Designing an antibody against an archaeal DUF424 protein

The target is a DUF424 domain-containing protein from Archaea, and the sequence shown may be one domain of it. The binding site lies mostly on strands and neighboring loops, where exposed hydrophobic side chains mix with charged and polar ones. The binder is an antibody Fv with a heavy and a light chain.

Target sequence: MPQLSRKEKGSEIVITICDSELFGENFQEGDVKLEIDESFYGGEEATVDECLDALKEATIANMVGSIVEHAIEIGYVDPENVLEVEGVPHAQMARL

Starting antibody: VH: EVQLVQSGAEVKKPGESLKISCKGSGYTSRSSLYGWVRQMPGKGLEWMGIINSFLSEMRYSPSFQGQVTISADKSISTAYLQWSSLKASDTAMYYCARPKILFAGFTFWGQGTLVTVSS VL: DIVMTQSPDSLAVSLGERATINCKSSQSVYNFYFGKNLLAWYQQKPGQPPKLLIYWASTRASGVPDRFSGSGSGTDFTLTISSLQAEDVAVYYCQQANIRLSTFGQGTKVEIK

Residues are numbered sequentially along each chain, without a standard antibody scheme. Binder residues are labeled heavy or light, and all others belong to the target. All structures and binding effects here are computed, and none has been tested by experiment.

At the start, heavy CDR-H1 lies along Asn81, Leu83 and His90, CDR-H2 covers the Gly75 to Asp78 loop and the C-terminus, and CDR-H3 reaches Ile60, Gln92 and Ala94. Light CDR-L1 faces the N-terminal strands and Ile60.

What happens with light F34Y? Predicted affinity stays about the same, and the starting design is kept. Light Phe34 packs against Ile60, whereas tyrosine rests on Phe40 and adds a hydroxyl that can hydrogen bond to Asn62. A backbone hydrogen bond from heavy Ser32 to Asn81 and the contact of light Tyr33 with Glu12 disappear, which may offset the gain.

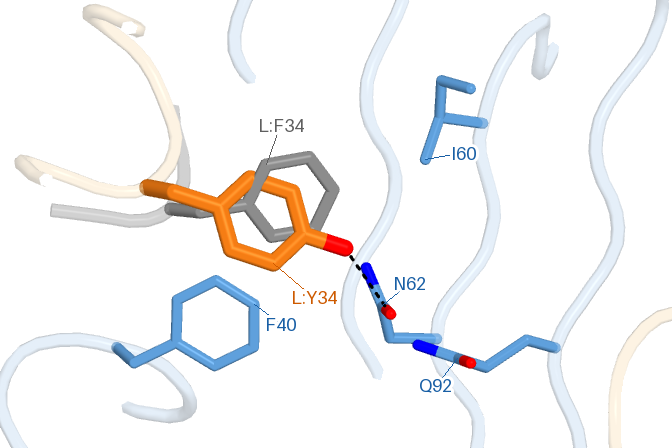
Light F34Y beside Phe40, Ile60, Asn62 and Gln92, with the old side chain gray, the new one orange and target residues blue. These views use one predicted model apiece and draw its polar contacts as dashes; the text counts only contacts that most of the models share.

What do heavy Y27R, N52S and E57D do together? The modelled interaction barely changes, and they are set aside. Heavy Arg27 gives up the tyrosine's packing on Leu83, and heavy Ser52 loses the asparagine's hydrogen bond to the Ala94 backbone. The shorter heavy Asp57 still holds Leu96 but lacks the glutamate's salt bridge to Arg95. Heavy Leu55 gains contact with Met93, yet the contacts do not really explain why these losses cost so little.

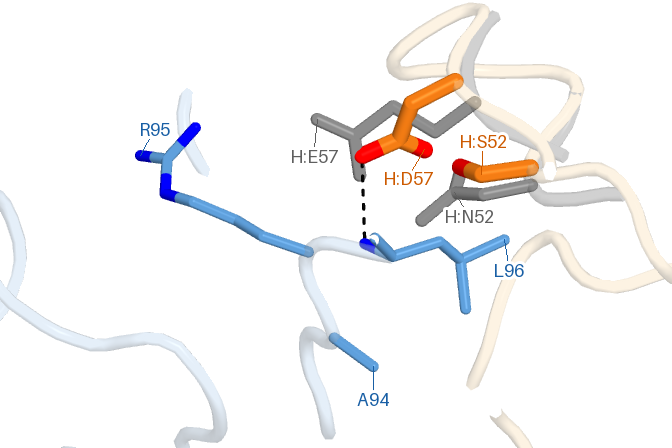
Heavy E57D and N52S near Ala94, Arg95 and Leu96.

How does a design with heavy R30W and F54K fare? It is expected to bind about as well as the starting design, which stays. Heavy Trp30 lies against Gln92 and Met93, abandoning the arginine's contacts with Leu83 and His90, and CDR-H1 loses backbone hydrogen bonds to Asn81. Heavy Lys54 trades the phenylalanine's broad cover of Gly75 to Asp78 for a hydrogen bond to the Gly75 backbone and a salt bridge to Asp78. Charge pairing may compensate for lost packing.

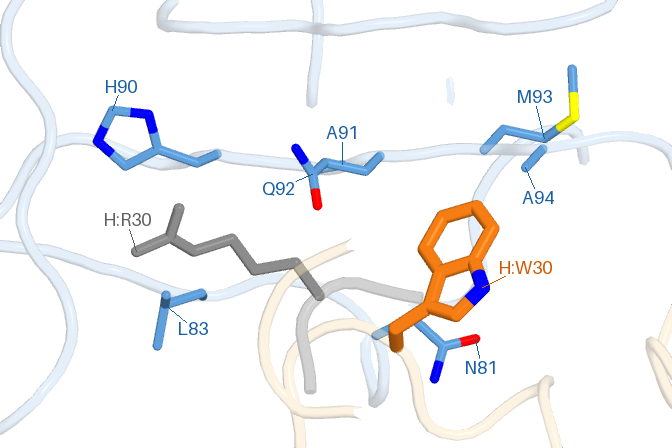
Heavy R30W with Asn81, Leu83 and the stretch from His90 to Ala94.

What if light F34Y is paired with heavy T28G? This design is expected to be a stronger binder and becomes the best design so far. Light Tyr34 now keeps the phenylalanine's contact with Ile60 while reaching Phe40 and hydrogen bonding to Asn62. Heavy Thr28 only grazes Asn81, and glycine makes no lasting contact, but neighboring heavy Tyr27 gains a hydrogen bond to the Glu84 backbone. Since F34Y alone makes no clear difference, the glycine seems to matter, perhaps by letting its loop settle differently.

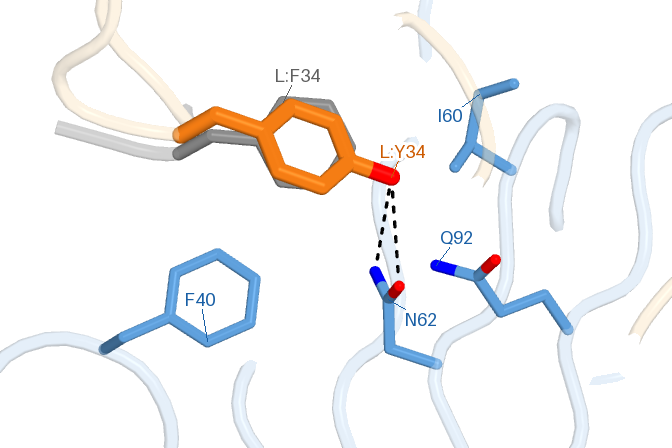
Light F34Y among Phe40, Ile60, Asn62 and Gln92.

What is the effect of heavy L55F? The substitution is expected to enhance affinity and is carried forward. In the best design so far, heavy Leu55 packs on Met93 and Arg95. Phenylalanine retains both and extends to Tyr76, and heavy Lys74 in the framework gains a salt bridge to Glu80. A broad, flat ring probably suits a patch made of an aromatic ring, a methionine and the long stem of an arginine.

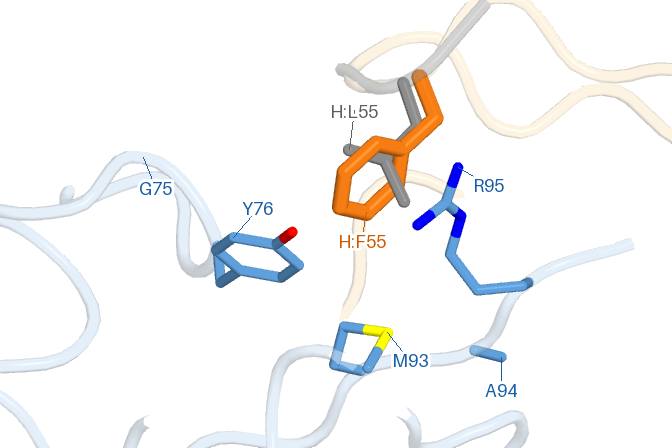
Heavy L55F near Gly75, Tyr76, Met93, Ala94 and Arg95.

And light Y33P? The modelled interaction gets stronger, so proline joins the best design so far. Light Tyr33 packs on Lys9, Glu12 and Val14 and hydrogen bonds to the Lys9 backbone. Proline cannot make that bond, but it keeps the packing and also touches Lys7 and Glu8. Light Tyr34 loses its bond to Asn62 but reaches Val14, while heavy Leu102 reaches Ile60. The compact, rigid ring may let CDR-L1 sit more snugly on these strands.

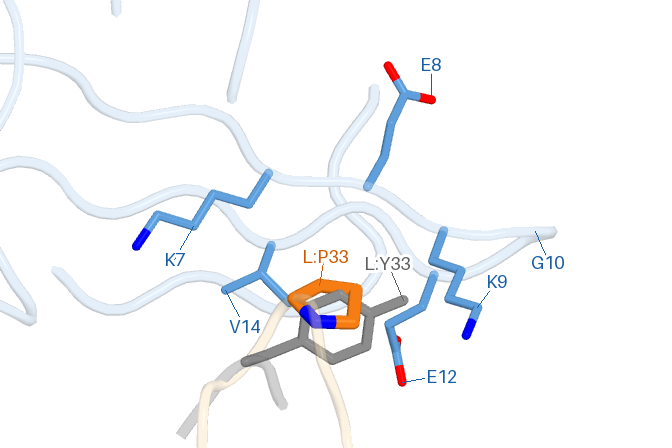
Light Y33P against Lys7, Glu8, Lys9, Gly10, Glu12 and Val14.

Where does light N31F lead? Expected affinity is essentially unchanged, and asparagine stays. Light Asn31 hydrogen bonds to Glu12, whereas phenylalanine packs on Glu12 and Val14. Light Tyr34 recovers its bond to Asn62, but heavy Ile50 leaves Leu96 and heavy Leu102 leaves Ile60. The exchange of polar contact for packing appears roughly even.

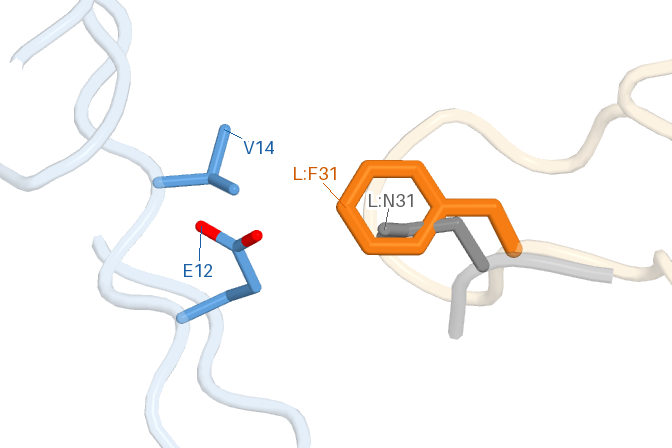
Light N31F beside Glu12 and Val14.

What comes of heavy F54H with heavy I101F? The predicted binding holds level, and neither is adopted. Heavy His54 hydrogen bonds to the Gly75 backbone and still touches Asp78, but loses the phenylalanine's packing on Tyr76 and Val77. Heavy Ile101 only brushes Gln92, while the larger phenylalanine reaches His90. The salt bridge between heavy Lys74 and Glu80 is lost, so gains and losses may cancel.

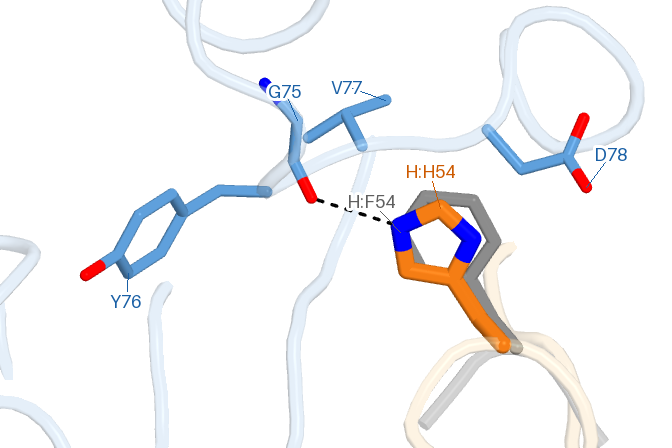
Heavy F54H at the loop formed by Gly75, Tyr76, Val77 and Asp78.

How does heavy F54H behave alongside light F32E? The modelled interaction is about as strong as that of the best design so far, which is retained. Heavy His54 again swaps wide packing for a bond to Gly75, and heavy Lys74 again releases Glu80. Light Glu32 keeps the phenylalanine's contact with Lys9 and adds a salt bridge to it. Such an exposed pair may be worth little, because water already solvates both charges well.

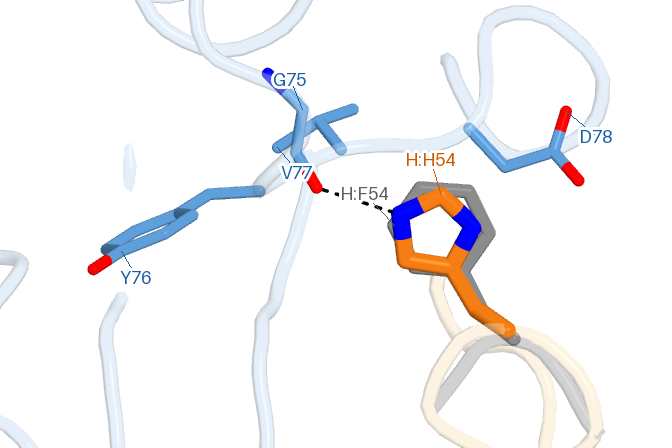
Heavy F54H next to Gly75, Tyr76, Val77 and Asp78.

What does heavy I51T do? It has no clear effect on predicted affinity and is left out. Heavy Ile51 and its threonine replacement both only skim Leu96, and no other contact changes. This position seems to contribute little to the interface.

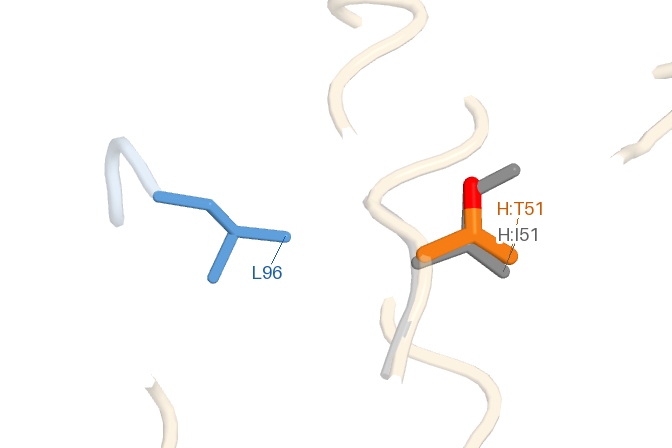
Heavy I51T near Leu96.

What follows from heavy Y27F and light F32W? The design is expected to be a comparable binder, and the best design so far stands. Heavy Phe27 lacks the tyrosine's hydroxyl and loses both the bond to the Glu84 backbone and the packing on Leu83. Light Trp32 spreads beyond Lys9 to Glu12 and Val14. The antibody also shifts on the target: heavy Arg30 leaves Leu83 and His90, while heavy Ser31 and Ser32 hydrogen bond to Glu80 and Asp78, respectively. The new arrangement apparently offers about as much as the old.

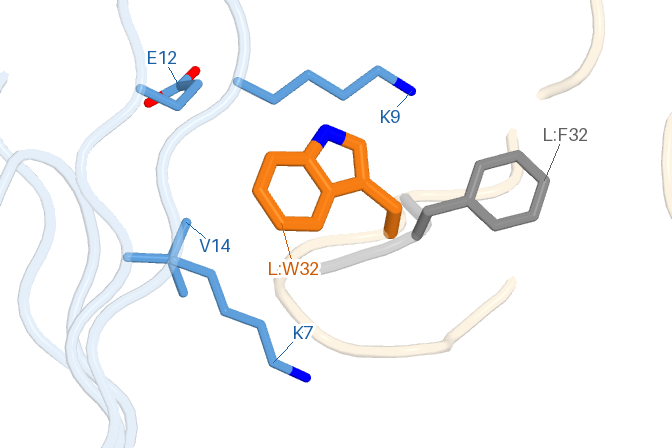
Light F32W with Lys7, Lys9, Glu12 and Val14, the old binder overlaid on the new pose.

How do heavy L33M, heavy R59V and light Y34S play out? Together they are expected to reduce affinity, and they are dropped. Heavy Met33 packs on Leu96 as leucine does. Heavy Val59 also touches Leu96 but cannot supply the arginine's hydrogen bond to its backbone. Light Ser34 is too small to reproduce the tyrosine's packing on Val14, Phe40 and Ile60. The antibody moves, gaining contacts with Glu80 and Asn81 but pulling heavy Arg30 off Leu83 and His90. Either the lost ring or the lost arginine could be responsible.

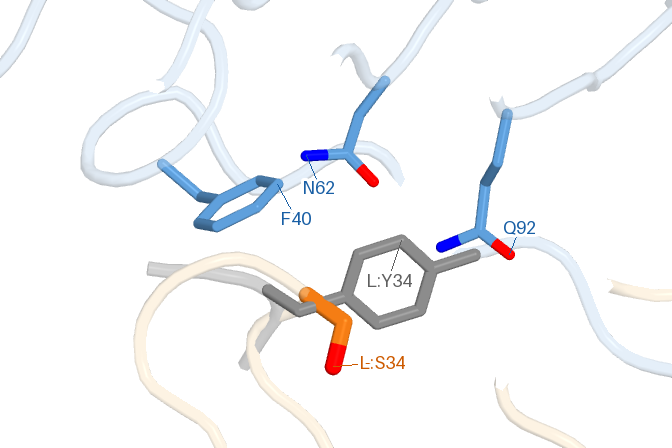
Light Y34S near Phe40, Asn62 and Gln92, the old binder overlaid on the new pose.

What about heavy F54I with F55Y? The modelled interaction gets weaker, so both phenylalanines stay. Heavy Ile54 keeps Val77 and Asp78 but loses Gly75 and Tyr76, without the hydrogen bond that lysine or histidine offers. Heavy Tyr55 keeps Met93 and Arg95 but also loses Tyr76. Heavy Ser77 bonds to Glu80 in place of heavy Lys74. Uncovering Tyr76 from both sides is a plausible cause, though the substitutions cannot be judged separately.

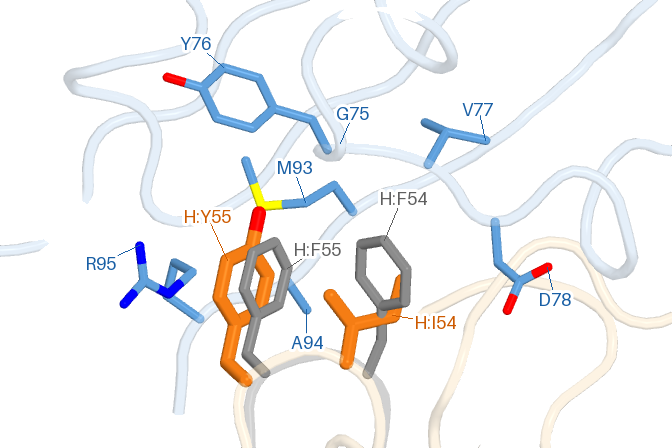
Heavy F54I and F55Y around Gly75 to Asp78 and Met93 to Arg95.

What does heavy I101F do by itself? Predicted affinity remains similar, and the substitution is not taken up. The ring again packs on His90, where isoleucine only brushes Gln92, and nothing else changes. Extra hydrophobic bulk here seems to bring little.

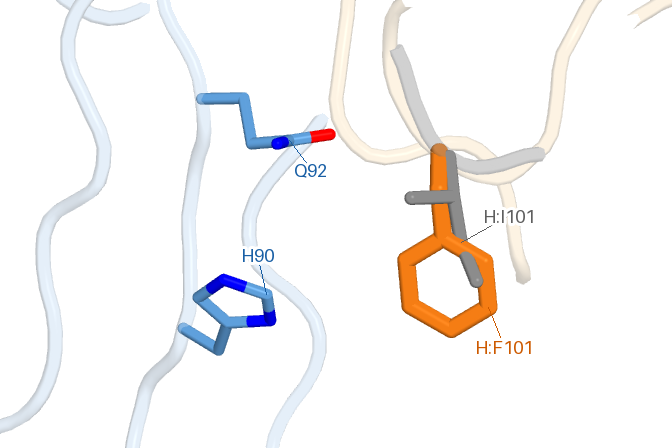
Heavy I101F beside His90 and Gln92.

What results from heavy R30Y, heavy I101S and light R100N? This design is expected to be a stronger binder, and all three are kept. Heavy Tyr30 preserves the arginine's packing on Leu83, His90 and Gln92 and its hydrogen bond to His90, and adds Ala91, though the backbone bond to Gln92 goes. Heavy Ser101 turns a glancing contact with Gln92 into a hydrogen bond. Light Asn100 has no steady contact, surrendering the arginine's salt bridge to Glu12, bonds to the Thr59 and Arg95 backbones, and packing on Leu96. Elsewhere, heavy Ser29 bonds to Asn81 and light Tyr34 to Asn62, while CDR-L1 loses some packing on Lys9 and Glu12. A better fit along His90 to Gln92 may outweigh the losses, but no single substitution can be credited.

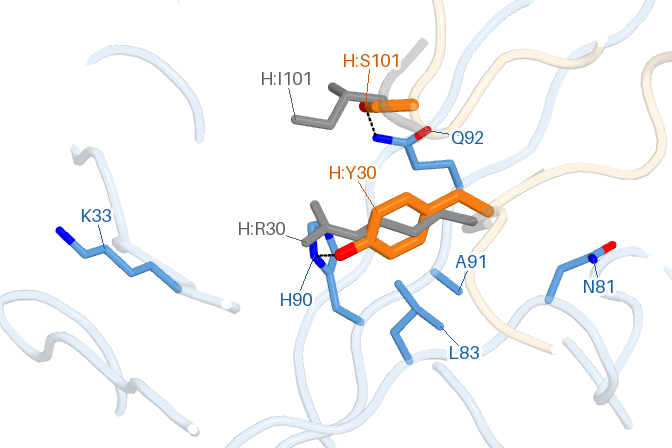
Heavy R30Y and I101S with Lys33, Asn81, Leu83, His90, Ala91 and Gln92.

This last design is the best overall and is expected to be a far stronger binder than the start, with a confidently predicted interface. It carries heavy T28G, R30Y, L55F and I101S, and light Y33P, F34Y and R100N.

Final antibody: VH: EVQLVQSGAEVKKPGESLKISCKGSGYGSYSSLYGWVRQMPGKGLEWMGIINSFFSEMRYSPSFQGQVTISADKSISTAYLQWSSLKASDTAMYYCARPKSLFAGFTFWGQGTLVTVSS VL: DIVMTQSPDSLAVSLGERATINCKSSQSVYNFPYGKNLLAWYQQKPGQPPKLLIYWASTRASGVPDRFSGSGSGTDFTLTISSLQAEDVAVYYCQQANINLSTFGQGTKVEIK

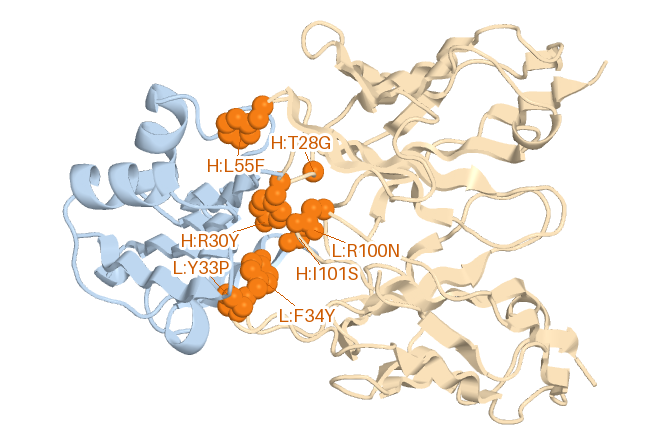
The final complex, with the target pale blue, the binder pale orange and side chains that differ from the start as orange spheres.

What, then, does this target want from a binder? The predictions favor phenylalanine at heavy 55 across Tyr76, Met93 and Arg95, and compact proline at light 33 against the N-terminal strands. They favor tyrosine at light 34, reaching Phe40, Ile60 and Asn62, in combination with glycine at heavy 28. Tyrosine at heavy 30 along Leu83 and His90 to Gln92, a small hydrogen-bonding serine at heavy 101 and asparagine at light 100 are favored as a set.

The rest of the modelled interface rests on heavy Ser29, Ser31 and Ser32 bonding to Asn81, hydrophobic heavy Leu102 and Phe103 on Ile60, and heavy Leu33, Ile50, Asn52, Glu57 and Arg59 surrounding Leu96. Heavy 54 appears to need either a ring covering Gly75 to Asp78 or a polar side chain that bonds to that loop. The predictions argue against combinations that uncover Tyr76, or that shrink light 34 while removing heavy Arg59. Added bulk or salt bridges at the edge of the site bring no clear predicted gain.